A helical surface crowded with glutamate, lysine and arginine poses a problem of solvation. Its charged groups are well served by water, and a binder that covers them must offer something in return, while the nonpolar surface comes in scattered leucines, a tryptophan and the aliphatic stems of the long side chains. Such is the site considered here, on a Hillarin-like protein from Neoptera, and the binder is a nanobody. All structures and binding outcomes that follow come from computation, and none has been measured.

Target sequence: MNDKDEQTRLEMKHRKEEDDLYRKFAKQREAEDNRIKEEINNEWEKELERLTIRFEKELQTKRKRPDEQKVLTLKLQQERDNLEKNMTLRRDKKKESLTKKLLEHER

Starting nanobody: EVQLVESGGGLVQPGGSLRLSCAASGFTFELYYMAWFRQAPGKEREGVSGINPSDGRTYYADSVKGRFTISSDNAKNTVYLQMNSLRPEDTAVYYCARLVNVRALFDKSFGHVYWGKGTLVTVSS

Predicted complex (target, then binder):
């Protein structure tokens, strides 16, 4: 076995080690993205449930006033929309922070 | 106490039709999303269709668009699923569900779902 064959084997070994490291980082990134998604979605659903229960109680106080009930229903939809915007923004910010952190680790 | 009671399941030939019903009680119907999910043998439960009873907006899985129609009768607190042009792959236990977030229809990470007991639909020659 000559020196050129040995150099080729070392280069292949280094390339495989780099590929293995990339796969490990990709797995870690996917796992962290899933944790962020689950955390945000769980909080989002808790807030939606709290919001819906509150409006359910308010609607009971207005059982014989349908125009006031309609106003509350529209307000609930607006608050759902606002909550979605806020939770989506939080998710995006957390994912952006994770991406920045991972790039710094690689450098 | 929240109750969801499904009915209308059964055995039907391919190309046939069935109408499922879900009678809901114990909550203010118009404040929640109502939905149908299904679970075929050996598969995970999947979203089929959803409706917002307050404004009538509907949602469908791609696999059932044009064949299934969801509707509600708010005076009866009842949700319906009209299933036309049925195929053997539609065979499943169909569950009525109540959602606080319509995204739960197609995203399993949203887990605050109240489930009915289910009704079996079999599509077979």
């Amino acid at each position: 076995m000559n020196d050129k064959d040995e150099q080729t084997r070392l280069e292949m070994k280094h390339r495989k080690e780099e590929d293995d490291l990339y796969r490990k980082f990709a797995k870690q990134r996917e796992a962290e993205d899933n944790r962020i998604k689950e955390e945000i979605n769980n909080e989002w659903e808790k807030e939606l449930e709290r919001l819906t229960i509150r409006f359910e109680k308010e609607l009971q106080t207005k059982r014989k006033r349908p125009d006031e009930q309609k106003v509350l229903t529209l307000k609930l939809q607006q608050e759902r929309d606002n909550l979605e915007k806020n939770m989506t923004l939080r998710r995006d910010k957390k994912k952006e922070s994770l991406t920045k952190k991972l790039l710094e680790h690689e450098r | 106490e929240v109750q969801l009671v499904e009915s209308g399941g059964g055995l039907v030939q391919p190309g046939g039709s069935l109408r499922l019903s879900c009678a809901a009680s114990g909550f203010t119907f118009e404040l929640y999303y109502m939905a149908w999910f299904r679970q075929a043998p050996g598969k995970e439960r999947e979203g089929v269709s959803g409706i917002n009873p307050s404004d009538g907006r509907t949602y469908y899985a791609d696999s059932v668009k044009g064949r299934f129609t969801i509707s509600s009768d708010n005076a009866k607190n009842t949700v319906y699923l009209q299933m036309n042009s049925l195929r053997p792959e539609d065979t499943a236990v169909y569950y009525c569900a109540r959602l606080v977030n319509v995204r739960a229809l197609f995203d399993k990470s949203f887990g605050h779902v109240y489930w009915g007991k289910g009704t079996l639909v079999t599509v077979s020659s």

Residues are numbered sequentially along each chain, without an antibody numbering scheme. At the outset, the binder's CDR1 loop lies against the target's Thr52, Glu56, Leu59, Leu76 and Arg80, while CDR3 follows the helix from Lys37 to Glu49 and also reaches Glu84. Each variant is made from, and compared with, the best design so far, called the template.

With lysine in place of Ala104 in CDR3, the target is predicted to be engaged less well than by the template. Neither side chain makes a lasting contact with the target. However, the binder's Gly111 loses its backbone hydrogen bond to Glu45, while its Asp107 gains a bond to Asn41, which suggests that the lysine acts indirectly by shifting the loop.

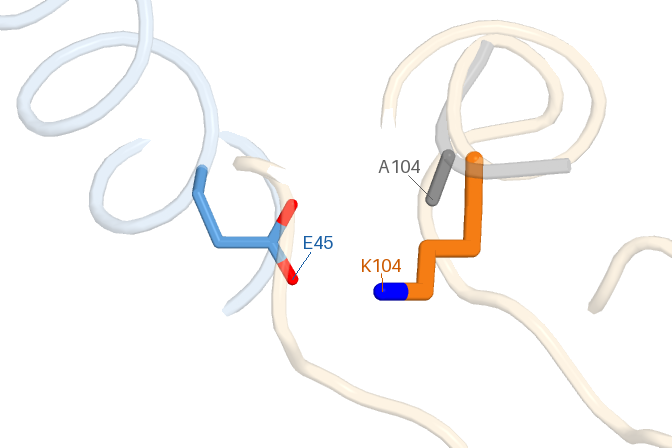
Lysine in place of Ala104 near the target's Glu45, with the old side chain gray, the new one orange and target residues blue. Here and below, any dashes link polar atoms that lie close in one sampled model; some don't hold up in repeat predictions, and the text doesn't count them.

Phenylalanine in place of both Tyr33 and Asn101, with proline in place of Ser109, sends predicted binding sharply down. In the template these binder residues lie against Arg80, lie against Leu48 and hydrogen-bond to Asn41, respectively. Proline has no hydroxyl for that bond and restricts the backbone, but the variant cannot be placed reliably on the target, and no single cause can be assigned.

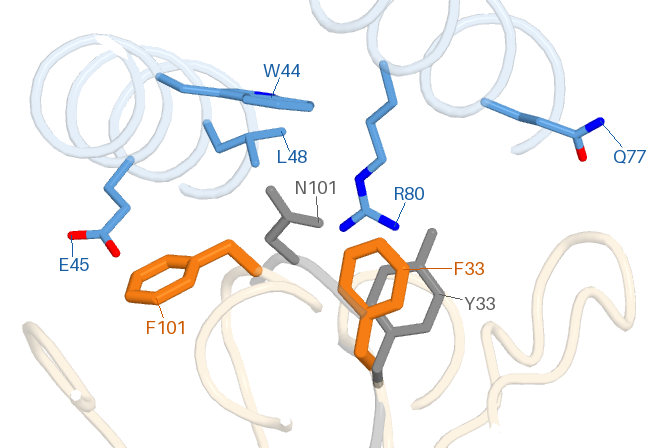
Phenylalanines at 33 and 101, with the target's Trp44, Glu45, Leu48, Gln77 and Arg80.

Compared with the template, the binder carrying glutamate in place of Leu31 shows a loss of predicted affinity. This CDR1 leucine rests against the target's Glu56, Leu59 and Leu76, and its backbone bonds to Arg80. The variant's binding geometry is uncertain, but a carboxylate would plausibly be unwelcome between leucines and another acid.

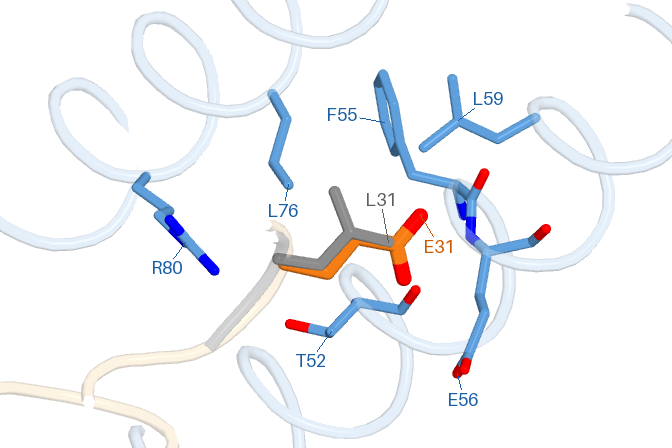
Glutamate in place of Leu31, overlaid on the earlier pose among the target's Glu56, Leu59, Leu76 and Arg80.

Put aspartate in place of Ala104, threonine in place of Ser109 and tryptophan in place of Phe110, and the modelled binder ends up much weaker. The template's Phe110 fits against the target's Asn41, Trp44 and Glu45, next to the bond from Ser109 to Asn41. Added bulk may crowd this stretch of CDR3, although no dependable pose emerges and the substitutions cannot be separated.

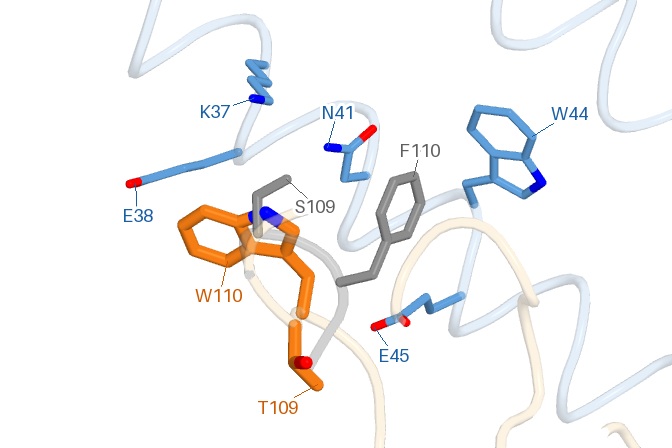
Threonine at 109 and tryptophan at 110, overlaid on the earlier pose beside the target's Asn41, Trp44 and Glu45.

The binder is next altered by alanine in place of Ser54, and its predicted grip stays about as it was. Both side chains at this CDR2 position only graze the target's Thr73, so the hydroxyl appears to contribute little. The template keeps serine.

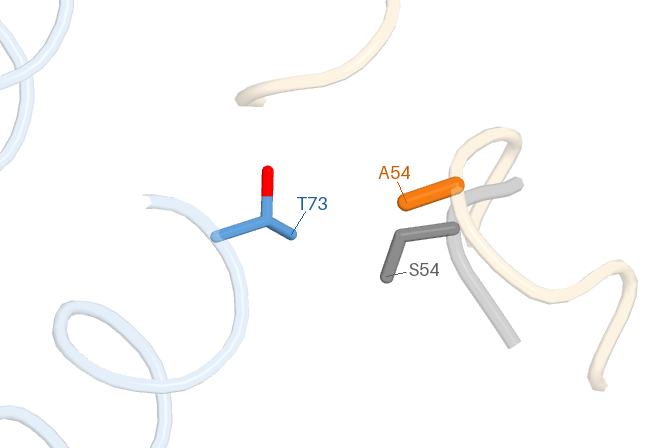
Alanine in place of Ser54, beside the target's Thr73.

With asparagine in place of Tyr32, histidine in place of Phe110 and threonine in place of Gly111, the target is expected to be engaged less well. The original residues supply a contact with the target's Thr52, a ring against Trp44 and a backbone bond to Glu45. Making both aromatic positions more polar may cost packing, but the variant's placement is too doubtful to single out any substitution.

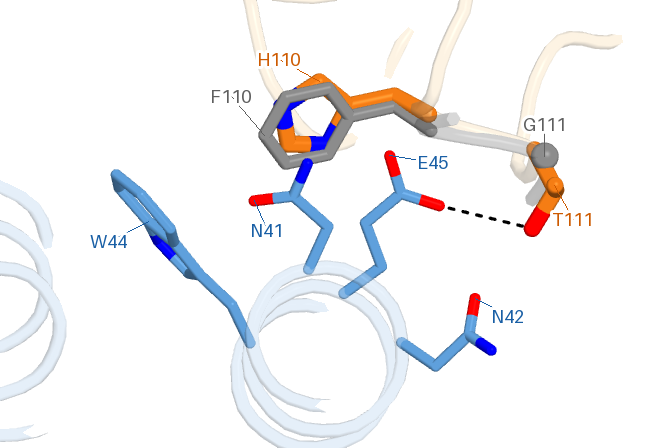
Histidine at 110 and threonine at 111, with the target's Asn41, Asn42, Trp44 and Glu45.

Asparagine in place of His112 moves computed binding up. The smaller CDR3 residue preserves the backbone bond to the target's Glu45 and the hydrogen bond to Glu49, and gives up the contact with Lys46. An amide may serve these acids without holding a ring next to the lysine, though no new contact accounts for the gain. This variant becomes the template.

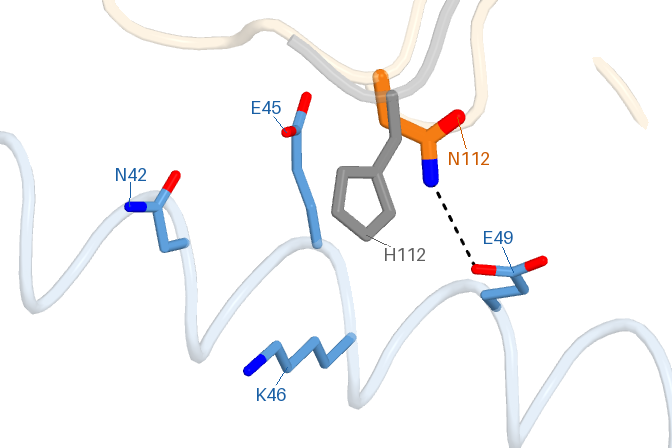
Asparagine in place of His112, with the target's Glu45, Lys46 and Glu49.

Relative to the new template, the binder carrying leucine in place of Phe110 shows essentially no change in predicted affinity. Leucine still meets the target's Asn41 and Glu45 but no longer reaches Trp44. The binder's Asn101 takes up contact with that tryptophan and its Asp107 bonds to Asn41, which may compensate. Phenylalanine stays.

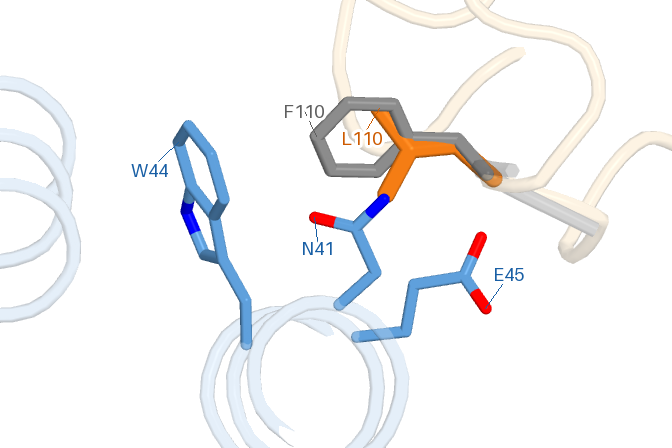
Leucine in place of Phe110, with the target's Asn41, Trp44 and Glu45.

Swap in valine in place of Leu31 and the binder ends up stronger by prediction. Valine keeps the leucine's contacts in this template, the target's Thr52, Glu56, Leu59 and Leu76 and the backbone bond to Arg80, and adds Phe55. The binder's Tyr32 gains a hydrogen bond to Glu56, although its Asn112 loses packing against Glu45. A shorter side chain may let CDR1 settle closer, and valine is carried forward.

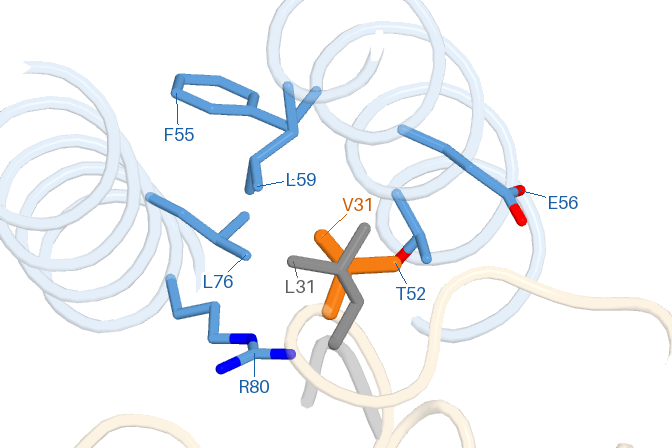
Valine in place of Leu31, among the target's Thr52, Phe55, Glu56, Leu59, Leu76 and Arg80.

Valine in place of Thr28, also in CDR1, leaves the modelled grip much as it was. The side-chain hydrogen bond to the target's Glu56 disappears, the backbone bond survives, and valine adds contact with Leu59 and Gln60. Packing seems to offset the lost hydroxyl, and the template retains threonine.

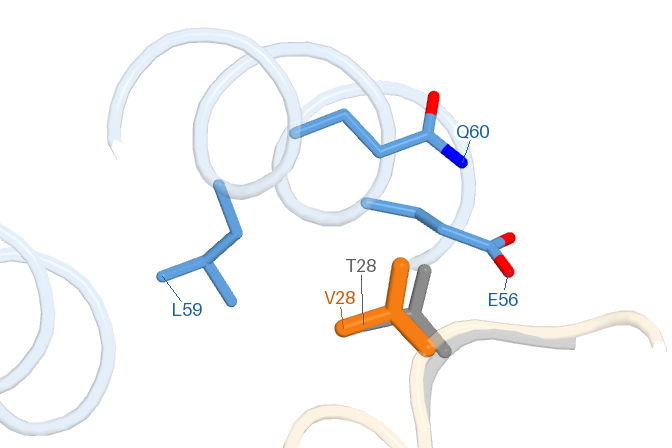
Valine in place of Thr28, with the target's Glu56, Leu59 and Gln60.

With tyrosine in place of Phe110, predicted engagement is far worse than the template's. Tyrosine hydrogen-bonds to the target's Asn41, and the binder's Asn101 to Glu45, yet the ring leaves Trp44 and the binder's Gly111 loses its backbone bond to Glu45. Since leucine also gives up Trp44 without penalty, the likelier cause is that accommodating the hydroxyl displaces the loop. New hydrogen bonds need not repay those they disturb.

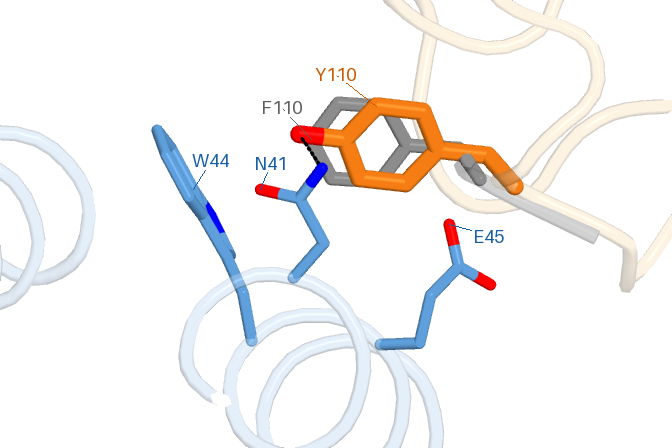
Tyrosine in place of Phe110, with the target's Asn41, Trp44 and Glu45.

Alanine in place of Val31, phenylalanine in place of Tyr33 and histidine in place of Gly111 together bring predicted binding up. Alanine retains only the target's Glu56 and the backbone bond to Arg80, phenylalanine lies against Arg80 as tyrosine did, and the binder's Thr28 loses its side-chain bond to Glu56. Histidine keeps the backbone bond to Glu45 and reaches a new hydrogen-bonding partner, Glu38. That bond is an attractive explanation, but no variant isolates it. All three substitutions enter the template.

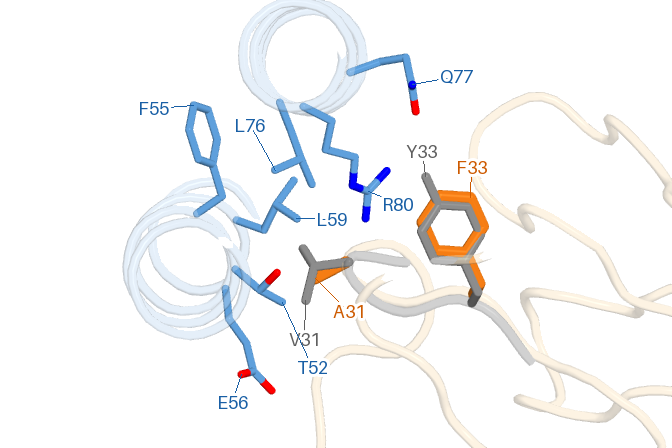
Alanine at 31 and phenylalanine at 33, with the target's Glu56, Leu59, Leu76 and Arg80.

Against this template, the binder carrying leucine in place of Val100 shows about the same computed affinity. The longer CDR3 side chain extends from the target's Leu48 to Glu49 and Thr52, while the binder's Thr28 loses a bond to Gln60 and its Ala31 loses contact with Glu56. Gains in one loop may be cancelled in the other, and valine remains.

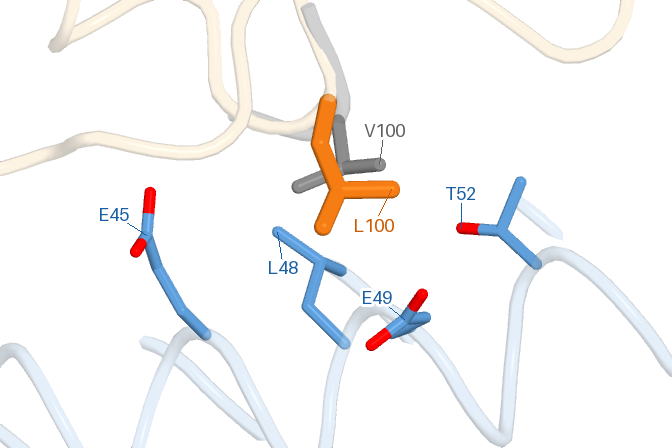
Leucine in place of Val100, with the target's Leu48, Glu49 and Thr52.

Introduce alanine in place of Phe33 and the binder is predicted to end up far weaker. The ring lies against the target's Arg80, whereas the methyl group makes no steady contact. An aromatic face suits arginine's flat, positive guanidinium group, and losing that pairing probably explains the result.

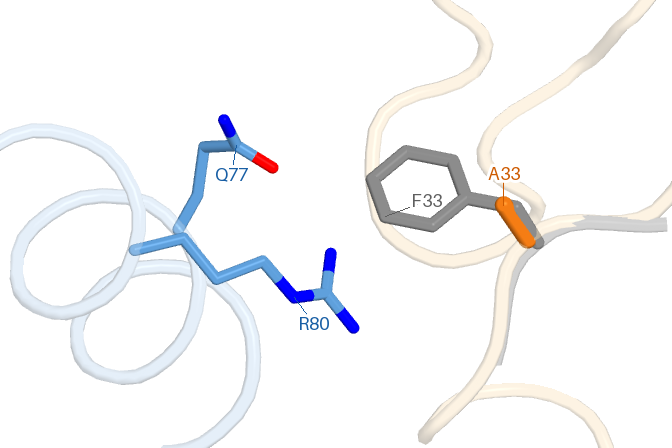
Alanine in place of Phe33, near the target's Gln77 and Arg80.

The current template is then altered by leucine in place of Phe110, and its expected grip is essentially unchanged. Once more the binder's Asn101 takes over the contact with Trp44, and here its Arg103 also rests against Glu84. Position 110 apparently can do without aromaticity, though phenylalanine is kept.

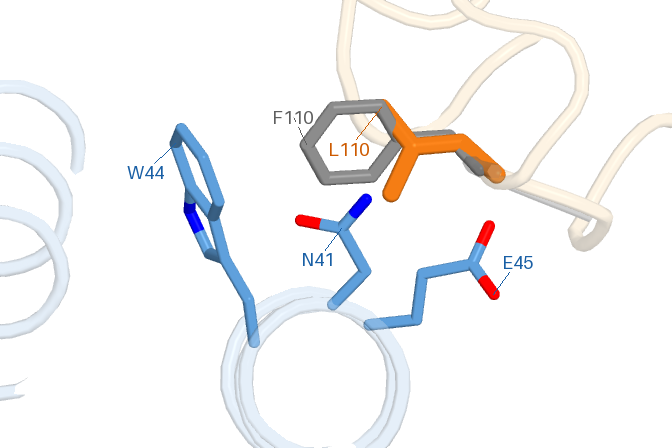
Leucine in place of Phe110, beside the target's Asn41, Trp44 and Glu45.

With leucine in place of Phe33, the target is engaged less well in the prediction. Leucine only brushes the target's Arg80, and a new contact between the binder's Val100 and Thr52 does not make up the difference. The penalty is smaller than with alanine, suggesting that nonpolar bulk helps but a flat ring serves arginine better.

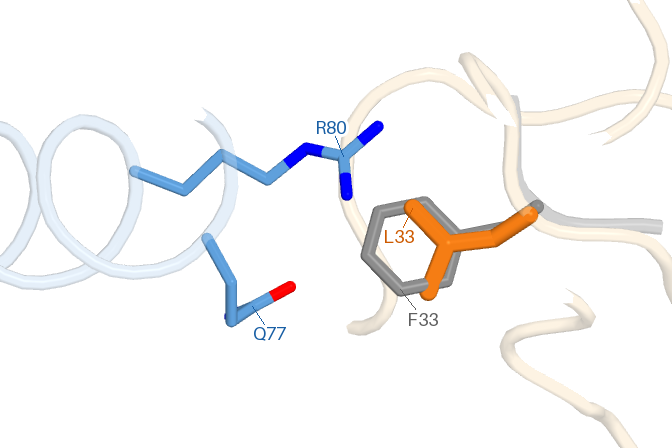
Leucine in place of Phe33, near the target's Gln77 and Arg80.

Phenylalanine in place of Thr28 leaves computed binding about level. The ring trades threonine's hydrogen bond to the target's Gln60 for packing against it, while the contacts with Glu56 and Leu59 persist. As with valine, the backbone bond to Glu56 survives, which may explain the tolerance. Threonine stays.

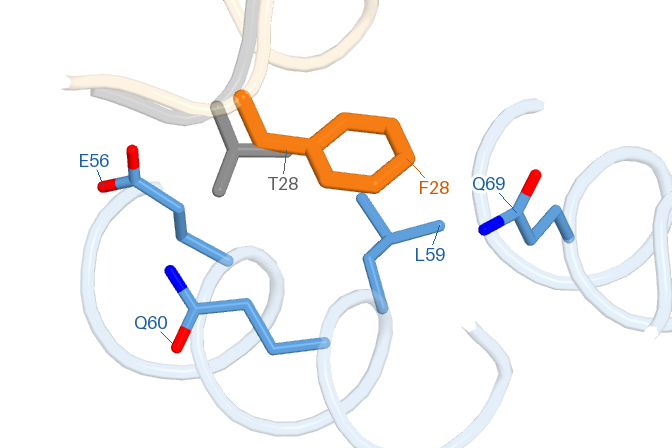
Phenylalanine in place of Thr28, with the target's Glu56, Leu59, Gln60 and Gln69.

Compared with the template, the binder carrying lysine in place of Phe27, methionine in place of Ala31 and proline in place of Tyr32 shows a large loss of predicted affinity. Phe27 hardly meets the target, but Ala31 bonds through its backbone to Arg80, and Tyr32 lies against Thr52 and bonds to Glu56. Proline would remove that side chain and could distort CDR1, although without a trustworthy pose the cause remains open.

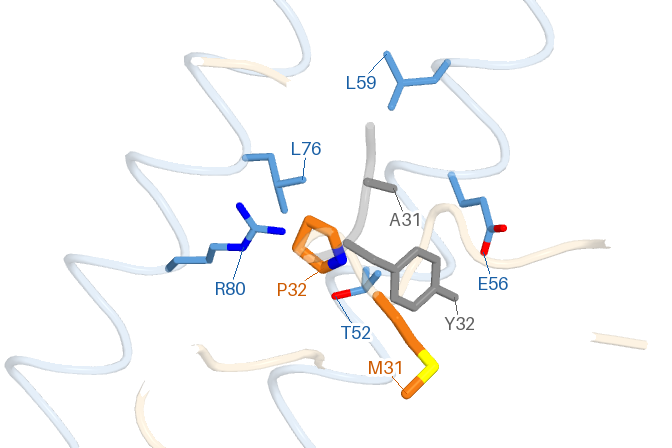
Methionine at 31 and proline at 32, overlaid on the earlier pose near the target's Thr52, Glu56 and Arg80.

The best design overall carries Ala31, Phe33, His111 and Asn112 as its differences from the start. It is predicted to bind far better than the starting nanobody, and its interface is modelled with confidence.

Final nanobody: EVQLVESGGGLVQPGGSLRLSCAASGFTFEAYFMAWFRQAPGKEREGVSGINPSDGRTYYADSVKGRFTISSDNAKNTVYLQMNSLRPEDTAVYYCARLVNVRALFDKSFHNVYWGKGTLVTVSS

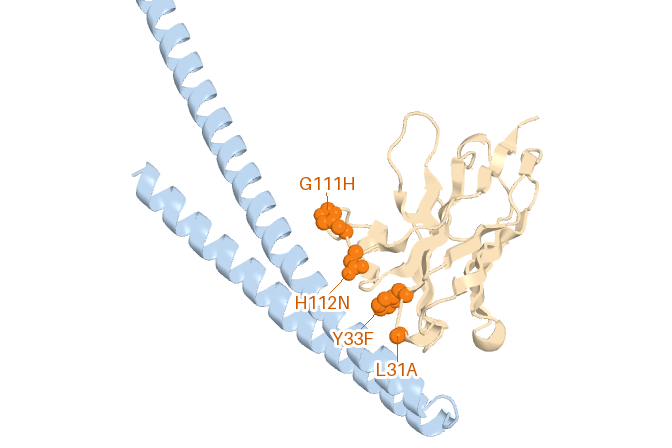
The final complex, with the target pale blue, the binder pale orange and the side chains that differ from the start as orange spheres.

In CDR1, the predictions favor an aromatic ring at binder position 33 against the target's Arg80, and a small nonpolar residue at 31 beside Glu56. In CDR3, they favor phenylalanine or leucine at 110, an intact backbone bond from 111 to Glu45, and asparagine over histidine at 112. Histidine at 111, reaching Glu38, belongs to a favorable combination but is untested alone.

The final interface also holds Tyr32 against the target's Thr52 and Glu56, hydrogen bonds from Asn52 to Gln77 and from Ser109 to Asn41, and salt bridges from Arg103 to Glu84 and from Asp107 to Lys37, though their separate worth is unknown. Binder positions 28, 54 and 100 tolerate the substitutions tried. The predictions disfavor glutamate at 31, aliphatic side chains at 33, lysine at 104 and tyrosine at 110, and they counsel caution with combinations that put proline into either contact loop.